Scientist: The target is a helix-turn-helix transcriptional regulator from Lactobacillales, possibly a single domain: MNKYRVAELRKKRGWTQEVLAEKANITVRTIQRIENGTDVSLDTLASISNALLVPVSELFERIDEEAKEVEIMDMSKTAYSTEI

The starting antibody Fv, numbered sequentially along each chain, is: VH: EVQLQESGPSLVKPSQTLSLTCSVTGDSVSRDLWSWIRKFPGNKLEYMGYILDERSIYYHPSLKSRISITRDTSKNQYYLQLNSVTTEDTATYYCARGLLDYWGQGTSVTVSS VL: DIVLTQSPATLSVTPGDSVSLSCRASQSIVNKLHWYQQKSHESPRLLIKYATQSMSGIPSRFSGSGSGTDFTLSINSVETEDFGMYFCQQYLTDNFTFGGGTKLEIK

Backbone model:
Amino acid sequence: MNKYRVAELRKKRGWTQEVLAEKANITVRTIQRIENGTDVSLDTLASISNALLVPVSELFERIDEEAKEVEIMDMSKTAYSTEI
Amino acid sequence: EVQLQESGPSLVKPSQTLSLTCSVTGDSVSRDLWSWIRKFPGNKLEYMGYILDERSIYYHPSLKSRISITRDTSKNQYYLQLNSVTTEDTATYYCARGLLDYWGQGTSVTVSS
Amino acid sequence: DIVLTQSPATLSVTPGDSVSLSCRASQSIVNKLHWYQQKSHESPRLLIKYATQSMSGIPSRFSGSGSGTDFTLSINSVETEDFGMYFCQQYLTDNFTFGGGTKLEIK
Repeated sequence: MNKYRVAELRKKRGWTQEVLAEKANITVRTIQRIENGTDVSLDTLASISNALLVPVSELFERIDEEAKEVEIMDMSKTAYSTEI
Repeated sequence: EVQLQESGPSLVKPSQTLSLTCSVTGDSVSRDLWSWIRKFPGNKLEYMGYILDERSIYYHPSLKSRISITRDTSKNQYYLQLNSVTTEDTATYYCARGLLDYWGQGTSVTVSS
Repeated sequence: DIVLTQSPATLSVTPGDSVSLSCRASQSIVNKLHWYQQKSHESPRLLIKYATQSMSGIPSRFSGSGSGTDFTLSINSVETEDFGMYFCQQYLTDNFTFGGGTKLEIK
């Protein structure tokens, strides 16, 4: 059970992990970690959301929309009020 | 290459439902996120919501009680329904892809008796 | 909601002038900001994505800068075709918001 739905969204586009990593300008290892449920920084999620052309909220496994918003805002505060 | 085109009525009476269609060519509605935006007189833009798939739909909170966004992947189209319209819903309506990189031409809708 | 405040509301210039358009966010949006141009009777055109990256086909006189809360669209040596409305838009949260716009007009 993954925290993130990155694999689902990547596969919808027919992309390998390598293709997503290239489009997001991050390492394949980072994609592998995310798809295995490892927590990552908001900067990393932002890069992936830009590559997949979706809001960061859609990278999270389906939970309440308000809970997604709160988590994104909390991550924004932790990354010196930057984020996505 | 990607093209979006809005279609629907240009005049709707108050209390009725506004129904618009976005026809997409050069991309698949099933694979990307698709948005509706409107522009009021006076150049104010308002984001209305998106559909990514039937489980991933977002509606602007002020519209949530009366808006519906759906899609028909076999026709490569997606739709806007806005119930119980008032004159304040008079606007130009746009469909757009993803994080708004491609926009349709827009369709002007007037809500009037 | 994340409020985007654009200034000035109207900017009157002579072709050849260089100008800067401001967009300020009510809280940090990192680089999740787009700049659009909308000329009369046209749909919005994406000029700058991710605060600083020009879209393909956009003249080099357009550039974006900033991050966090303060963003700038710069136009070096304005041409007559550049007059129109300019909007910023944030997409950090699902409630995408637009600035009120800056009208670039001929002096």

Where does it sit?

Colleague: Its heavy chain meets the target's L53–P55 loop and nearby charged residues, including R5, K12, R13 and E58. Its light chain reaches helical residues from target A46 to M73. Every structure here, and every gain, loss or tie, is computed rather than measured.

Scientist: Does predicted binding rise with heavy-chain R97→Q and light-chain D94→L?

Colleague: No, it is expected to fall. Heavy-chain R97 only grazes target L53, while light-chain D94 hydrogen-bonds to target S57 near the acidic E58 and E65. Leucine may suit that polar spot poorly, but the design has no reliable pose, and either replacement could be responsible.

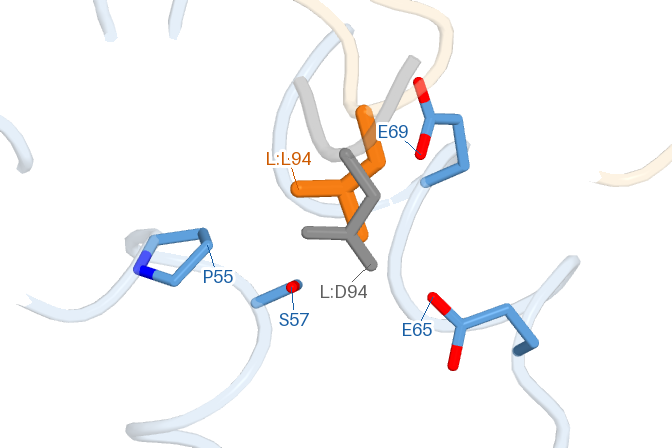
Light-chain D94→L overlaid on the baseline pose, old side chain gray and new orange, with target P55, S57, E65 and E69 in blue. Throughout, dashed lines are the polar contacts of just the one model drawn; a bond that most other predictions lack is treated as absent in the text.

Scientist: Is heavy-chain S56→G worth synthesizing, going by its predicted affinity?

Colleague: No, it is predicted to bind far worse. This CDR-H2 serine hydrogen-bonds to target R5, E58 and R62. Glycine has no hydroxyl to offer, which may be why the model finds no convincing placement.

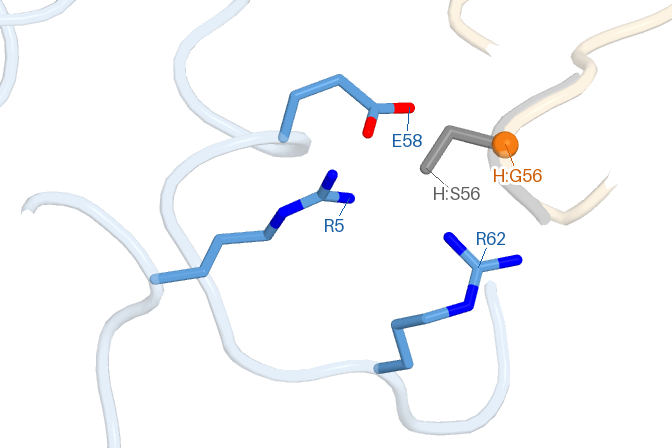
Heavy-chain S56→G overlaid near target R5, E58 and R62.

Scientist: Is heavy-chain S56→T with light-chain F96→Y bad news?

Colleague: Yes, predicted binding weakens. Threonine keeps the hydroxyl but adds a methyl that might crowd serine's hydrogen-bond network. Tyrosine adds a polar group where light-chain F96 rests against target P55. The pose is too uncertain to separate these explanations.

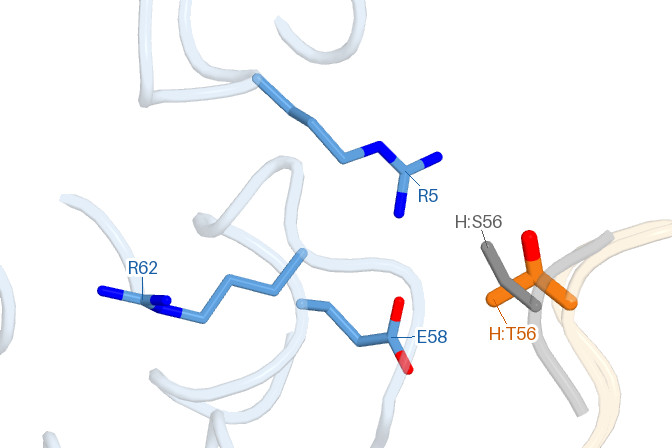
Heavy-chain S56→T beside target R5, E58 and R62.

Scientist: How does heavy-chain R55→Q plus L99→Y compare with the baseline?

Colleague: It matches closely in predicted affinity. Glutamine gives up the salt bridge to target E8 and a backbone hydrogen bond to R62, but escapes repulsion from R5 and R62, still leaning on the latter. Tyrosine touches only target L53, where leucine also covers V54 and P55. Heavy-chain D53 gains a salt bridge to target R62. Gains and losses may cancel, and the baseline stays.

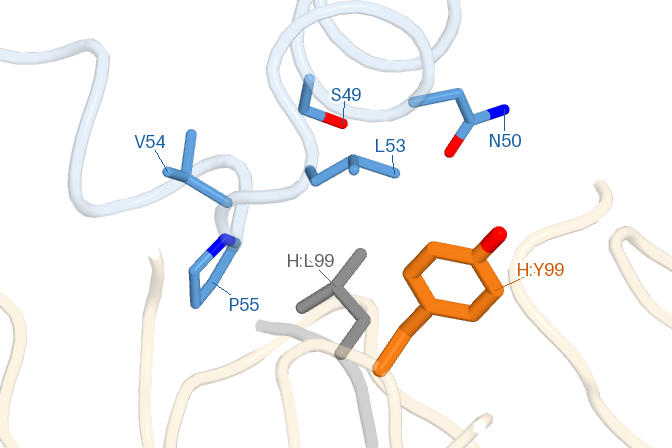
Heavy-chain L99→Y near target L53, V54 and P55.

Scientist: Do heavy-chain R31→P and D32→N damage the interface?

Colleague: Yes, predicted binding suffers badly, with no dependable pose. In CDR-H1, R31 just brushes target K12 and R13, while D32 forms a salt bridge with R13. Asparagine lacks that charge, and proline could distort the loop.

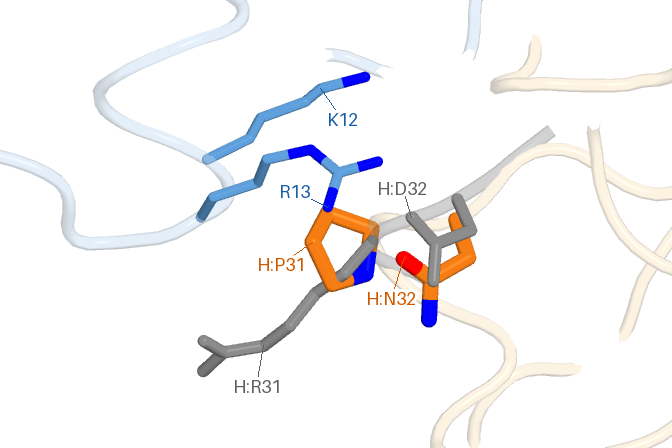
Heavy-chain R31→P and D32→N overlaid near target K12 and R13.

Scientist: Does modelled binding rise after heavy-chain R55→E and light-chain D94→E?

Colleague: No, it falls in the prediction. The first puts an acid where arginine pairs with target E8, and the second keeps one near target E58 and E65. Repulsion is plausible at both, though the new contacts are unresolved.

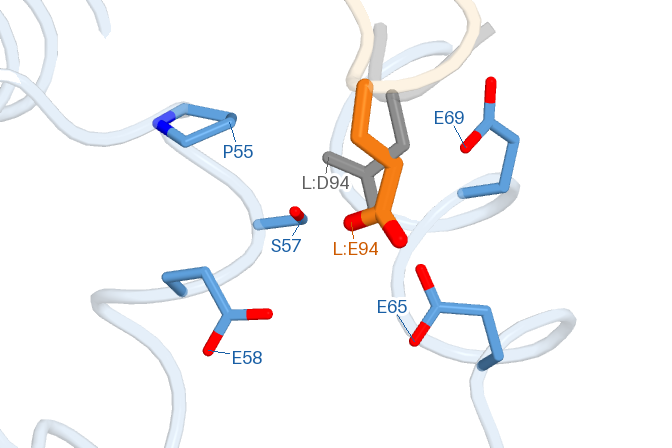
Light-chain D94→E overlaid near target S57, E58 and E65.

Scientist: Is heavy-chain L33→V worth making?

Colleague: No, it is expected to bind worse. Leucine lies against target V54 and P55. The shorter, beta-branched valine may fit there less well, though no trustworthy pose confirms this.

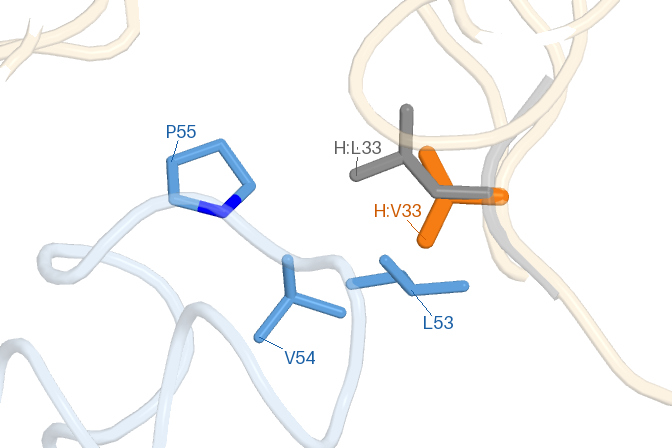
Heavy-chain L33→V overlaid near target L53, V54 and P55.

Scientist: Is light-chain D94→S bad news?

Colleague: No, it is good news for predicted binding, and becomes the baseline. This CDR-L3 position still hydrogen-bonds to target S57, now through backbone, and sheds its negative charge near E58 and E65. Light-chain L92 gains a backbone-to-backbone hydrogen bond with target V56, and light-chain T93 reaches target I72. Heavy-chain L33 and L99 lose touch with target V54 and P55, respectively. A small, neutral, polar residue seems to let CDR-L3 settle in.

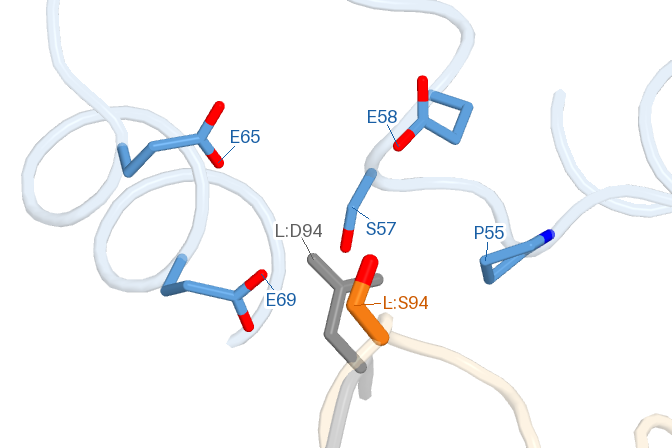
Light-chain D94→S beside target S57, E58 and E65.

Scientist: How does heavy-chain Y50→F with light-chain Q27→Y compare?

Colleague: It falls far short in predicted affinity, and its placement is uncertain. Heavy-chain Y50 lies on target P55 and E58 and hydrogen-bonds to E58, which phenylalanine cannot do. Light-chain Q27 touches target M73 and hydrogen-bonds to its backbone and to S76, where tyrosine may be too bulky.

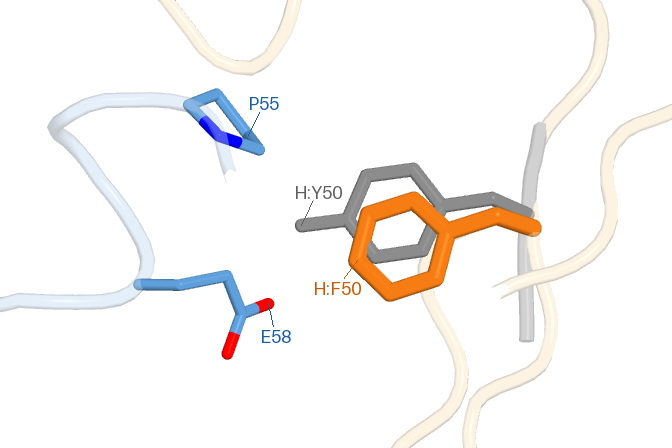
Heavy-chain Y50→F overlaid near target P55 and E58.

Scientist: Do heavy-chain Y58→F and light-chain Q27→L damage the interface?

Colleague: No, they are expected to benefit binding, and both carry forward. Phenylalanine nestles against target E65, where tyrosine has no lasting contact. Leucine drops glutamine's hydrogen bonds but stays against target M73, a natural hydrophobic partner, while light-chain I2 loses touch with that methionine. Nonpolar contact may outweigh the lost bonds, but neither replacement earns the credit alone.

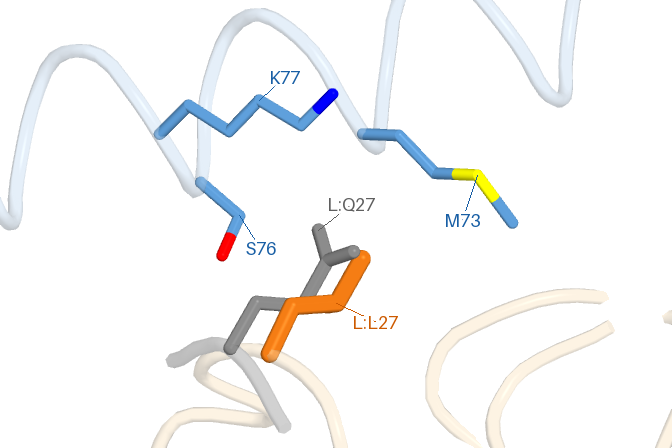
Light-chain Q27→L beside target M73, S76 and K77.

Scientist: Does computed binding rise with heavy-chain D53→F and light-chain Y50→V?

Colleague: No, predicted binding drops sharply, leaving no clear pose. Phenylalanine cannot keep aspartate's salt bridge to target K12, and valine offers less surface than the CDR-L2 tyrosine lying against target N50.

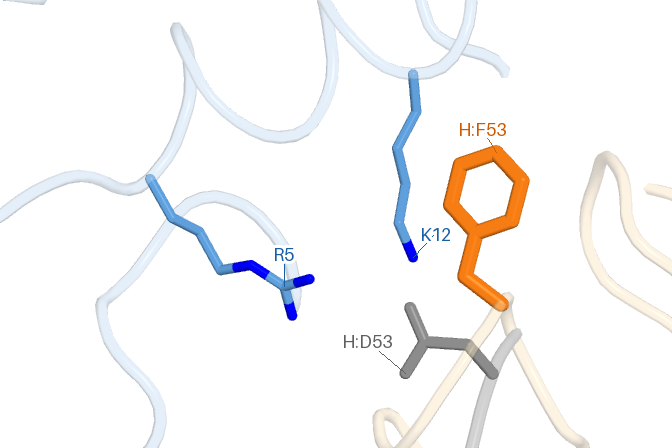
Heavy-chain D53→F overlaid near target R5 and K12.

Scientist: Is heavy-chain D53→F worth making alongside light-chain F96→M?

Colleague: No, it is expected to bind far worse. The acid facing target K12 is again missing, and flexible methionine replaces the ring on target P55. The unsettled model cannot apportion the loss.

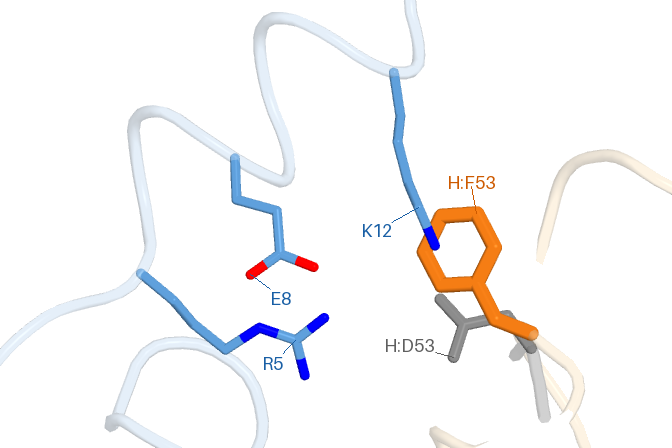
Heavy-chain D53→F overlaid near target R5, E8 and K12.

Scientist: Is heavy-chain D53→F bad news by itself?

Colleague: Yes, the predicted loss is large, again without a credible pose. This replacement alone could account for both preceding results, so they say little about its partners. A bulky, uncharged ring apparently cannot stand in for the acid beside target K12.

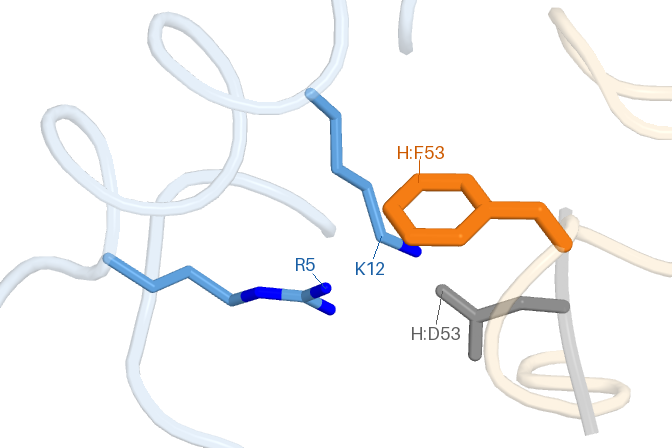
Heavy-chain D53→F alone, overlaid near target R5 and K12.

Scientist: How does heavy-chain Y50→K compare with the baseline?

Colleague: Its computed affinity falls far short. Lysine could in principle pair with target E58, but no firm pose emerges. Together with the phenylalanine design, this suggests the site wants both tyrosine's ring against target P55 and its hydroxyl toward E58.

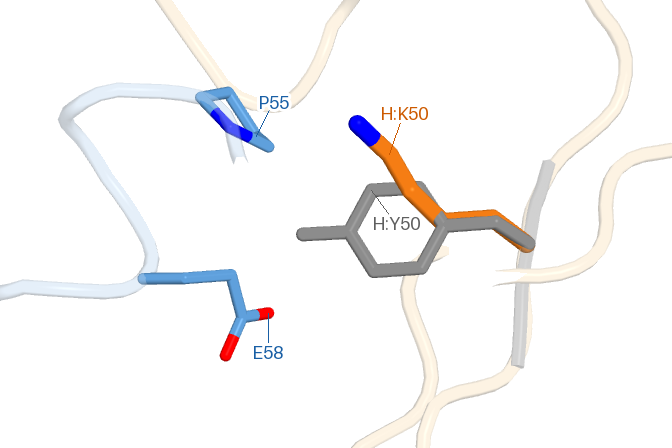
Heavy-chain Y50→K overlaid near target P55 and E58.

Scientist: Do heavy-chain L52→I and light-chain T93→S damage the interface?

Colleague: Yes, modelled binding suffers greatly. Isoleucine shifts the branching of a side chain resting on target E58. Serine removes a methyl from a threonine that touches target E69 and I72 and hydrogen-bonds to E69. With no reliable new pose, these contacts don't explain so large a drop from such modest changes.

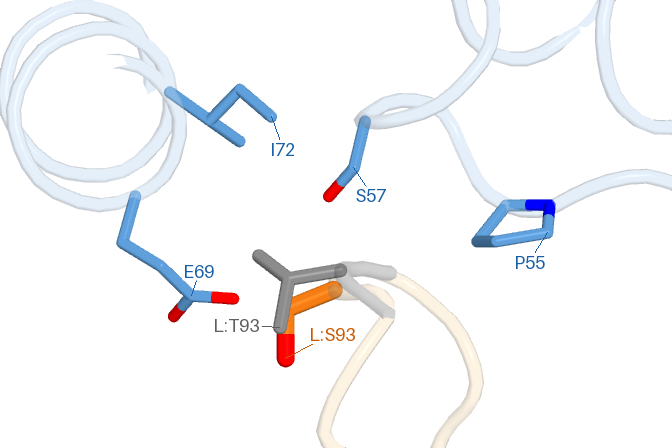
Light-chain T93→S overlaid near target E69 and I72.

Scientist: Is binding expected to rise after light-chain K32→L and M55→V?

Colleague: Yes, predicted binding rises substantially, making this the baseline. In CDR-L1, lysine hydrogen-bonds to target S49, N50 and the A46 backbone, and touches A46 and N50. Leucine keeps only the packing against A46, while light-chain V30 and L92 gain contacts with target D43 and V56, respectively. Avoiding a buried charge may allow a closer fit. Light-chain position 55 has no consistent target contact either way, but could contribute indirectly.

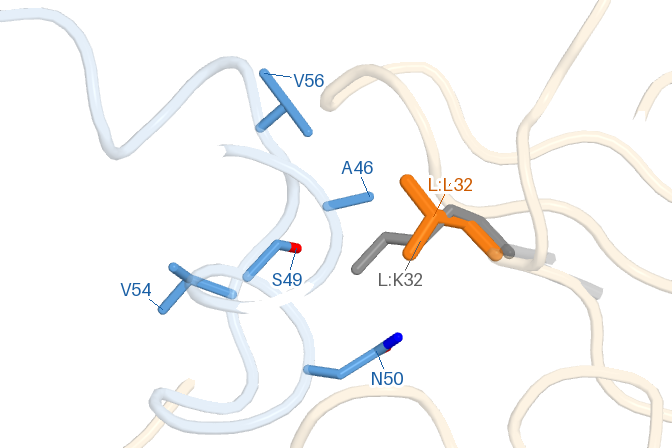
Light-chain K32→L beside target A46, S49 and N50.

Scientist: Is heavy-chain L99→R with light-chain T93→K worth synthesizing?

Colleague: No, it is predicted to bind far worse. Arginine keeps leucine's contact with target L53 but loses V54. Lysine trades target I72 for M73 and a salt bridge with E69. A few contacts appear elsewhere, but heavy-chain L52 and F58 leave target E58 and E65, and light-chain N31 loses its hydrogen bond to target N50. Long, charged side chains may disrupt these hydrophobic patches more than a salt bridge repays.

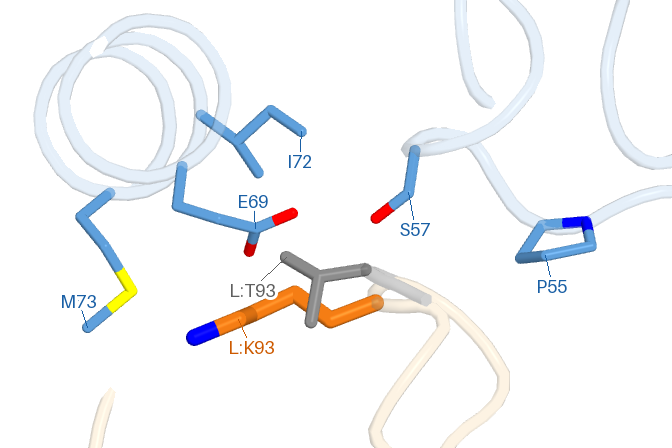
Light-chain T93→K beside target E69, I72 and M73.

Scientist: Which design is best overall?

Colleague: The one carrying heavy-chain Y58→F and light-chain Q27→L, K32→L, M55→V and D94→S. It has a confidently modelled interface and far better predicted binding than the start: VH: EVQLQESGPSLVKPSQTLSLTCSVTGDSVSRDLWSWIRKFPGNKLEYMGYILDERSIFYHPSLKSRISITRDTSKNQYYLQLNSVTTEDTATYYCARGLLDYWGQGTSVTVSS VL: DIVLTQSPATLSVTPGDSVSLSCRASLSIVNLLHWYQQKSHESPRLLIKYATQSVSGIPSRFSGSGSGTDFTLSINSVETEDFGMYFCQQYLTSNFTFGGGTKLEIK

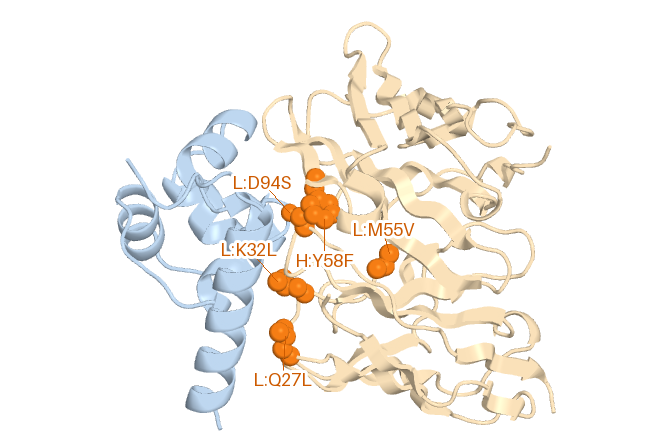
The final complex, target pale blue and binder pale orange, with side chains changed from the start as orange spheres.

Scientist: What does this target want from a binder?

Colleague: The predictions favor precise polar partners in CDR-H2: heavy-chain Y50 for target P55 and E58, D53 for target K12, and S56 for target R5 and E58. Around them, they favor hydrophobic side chains: heavy-chain L99 and light-chain F96 on the target's L53–P55 loop, heavy-chain F58 on target E65, and light-chain L27 and L32 on target M73 and A46, though these are only assessed in paired replacements. Light-chain position 94 does best with small, neutral serine.

They argue against an acid near target E58 and E65, stripping CDR-H2 of those polar partners, shortening heavy-chain L33, and placing long positive side chains together at heavy-chain 99 and light-chain 93.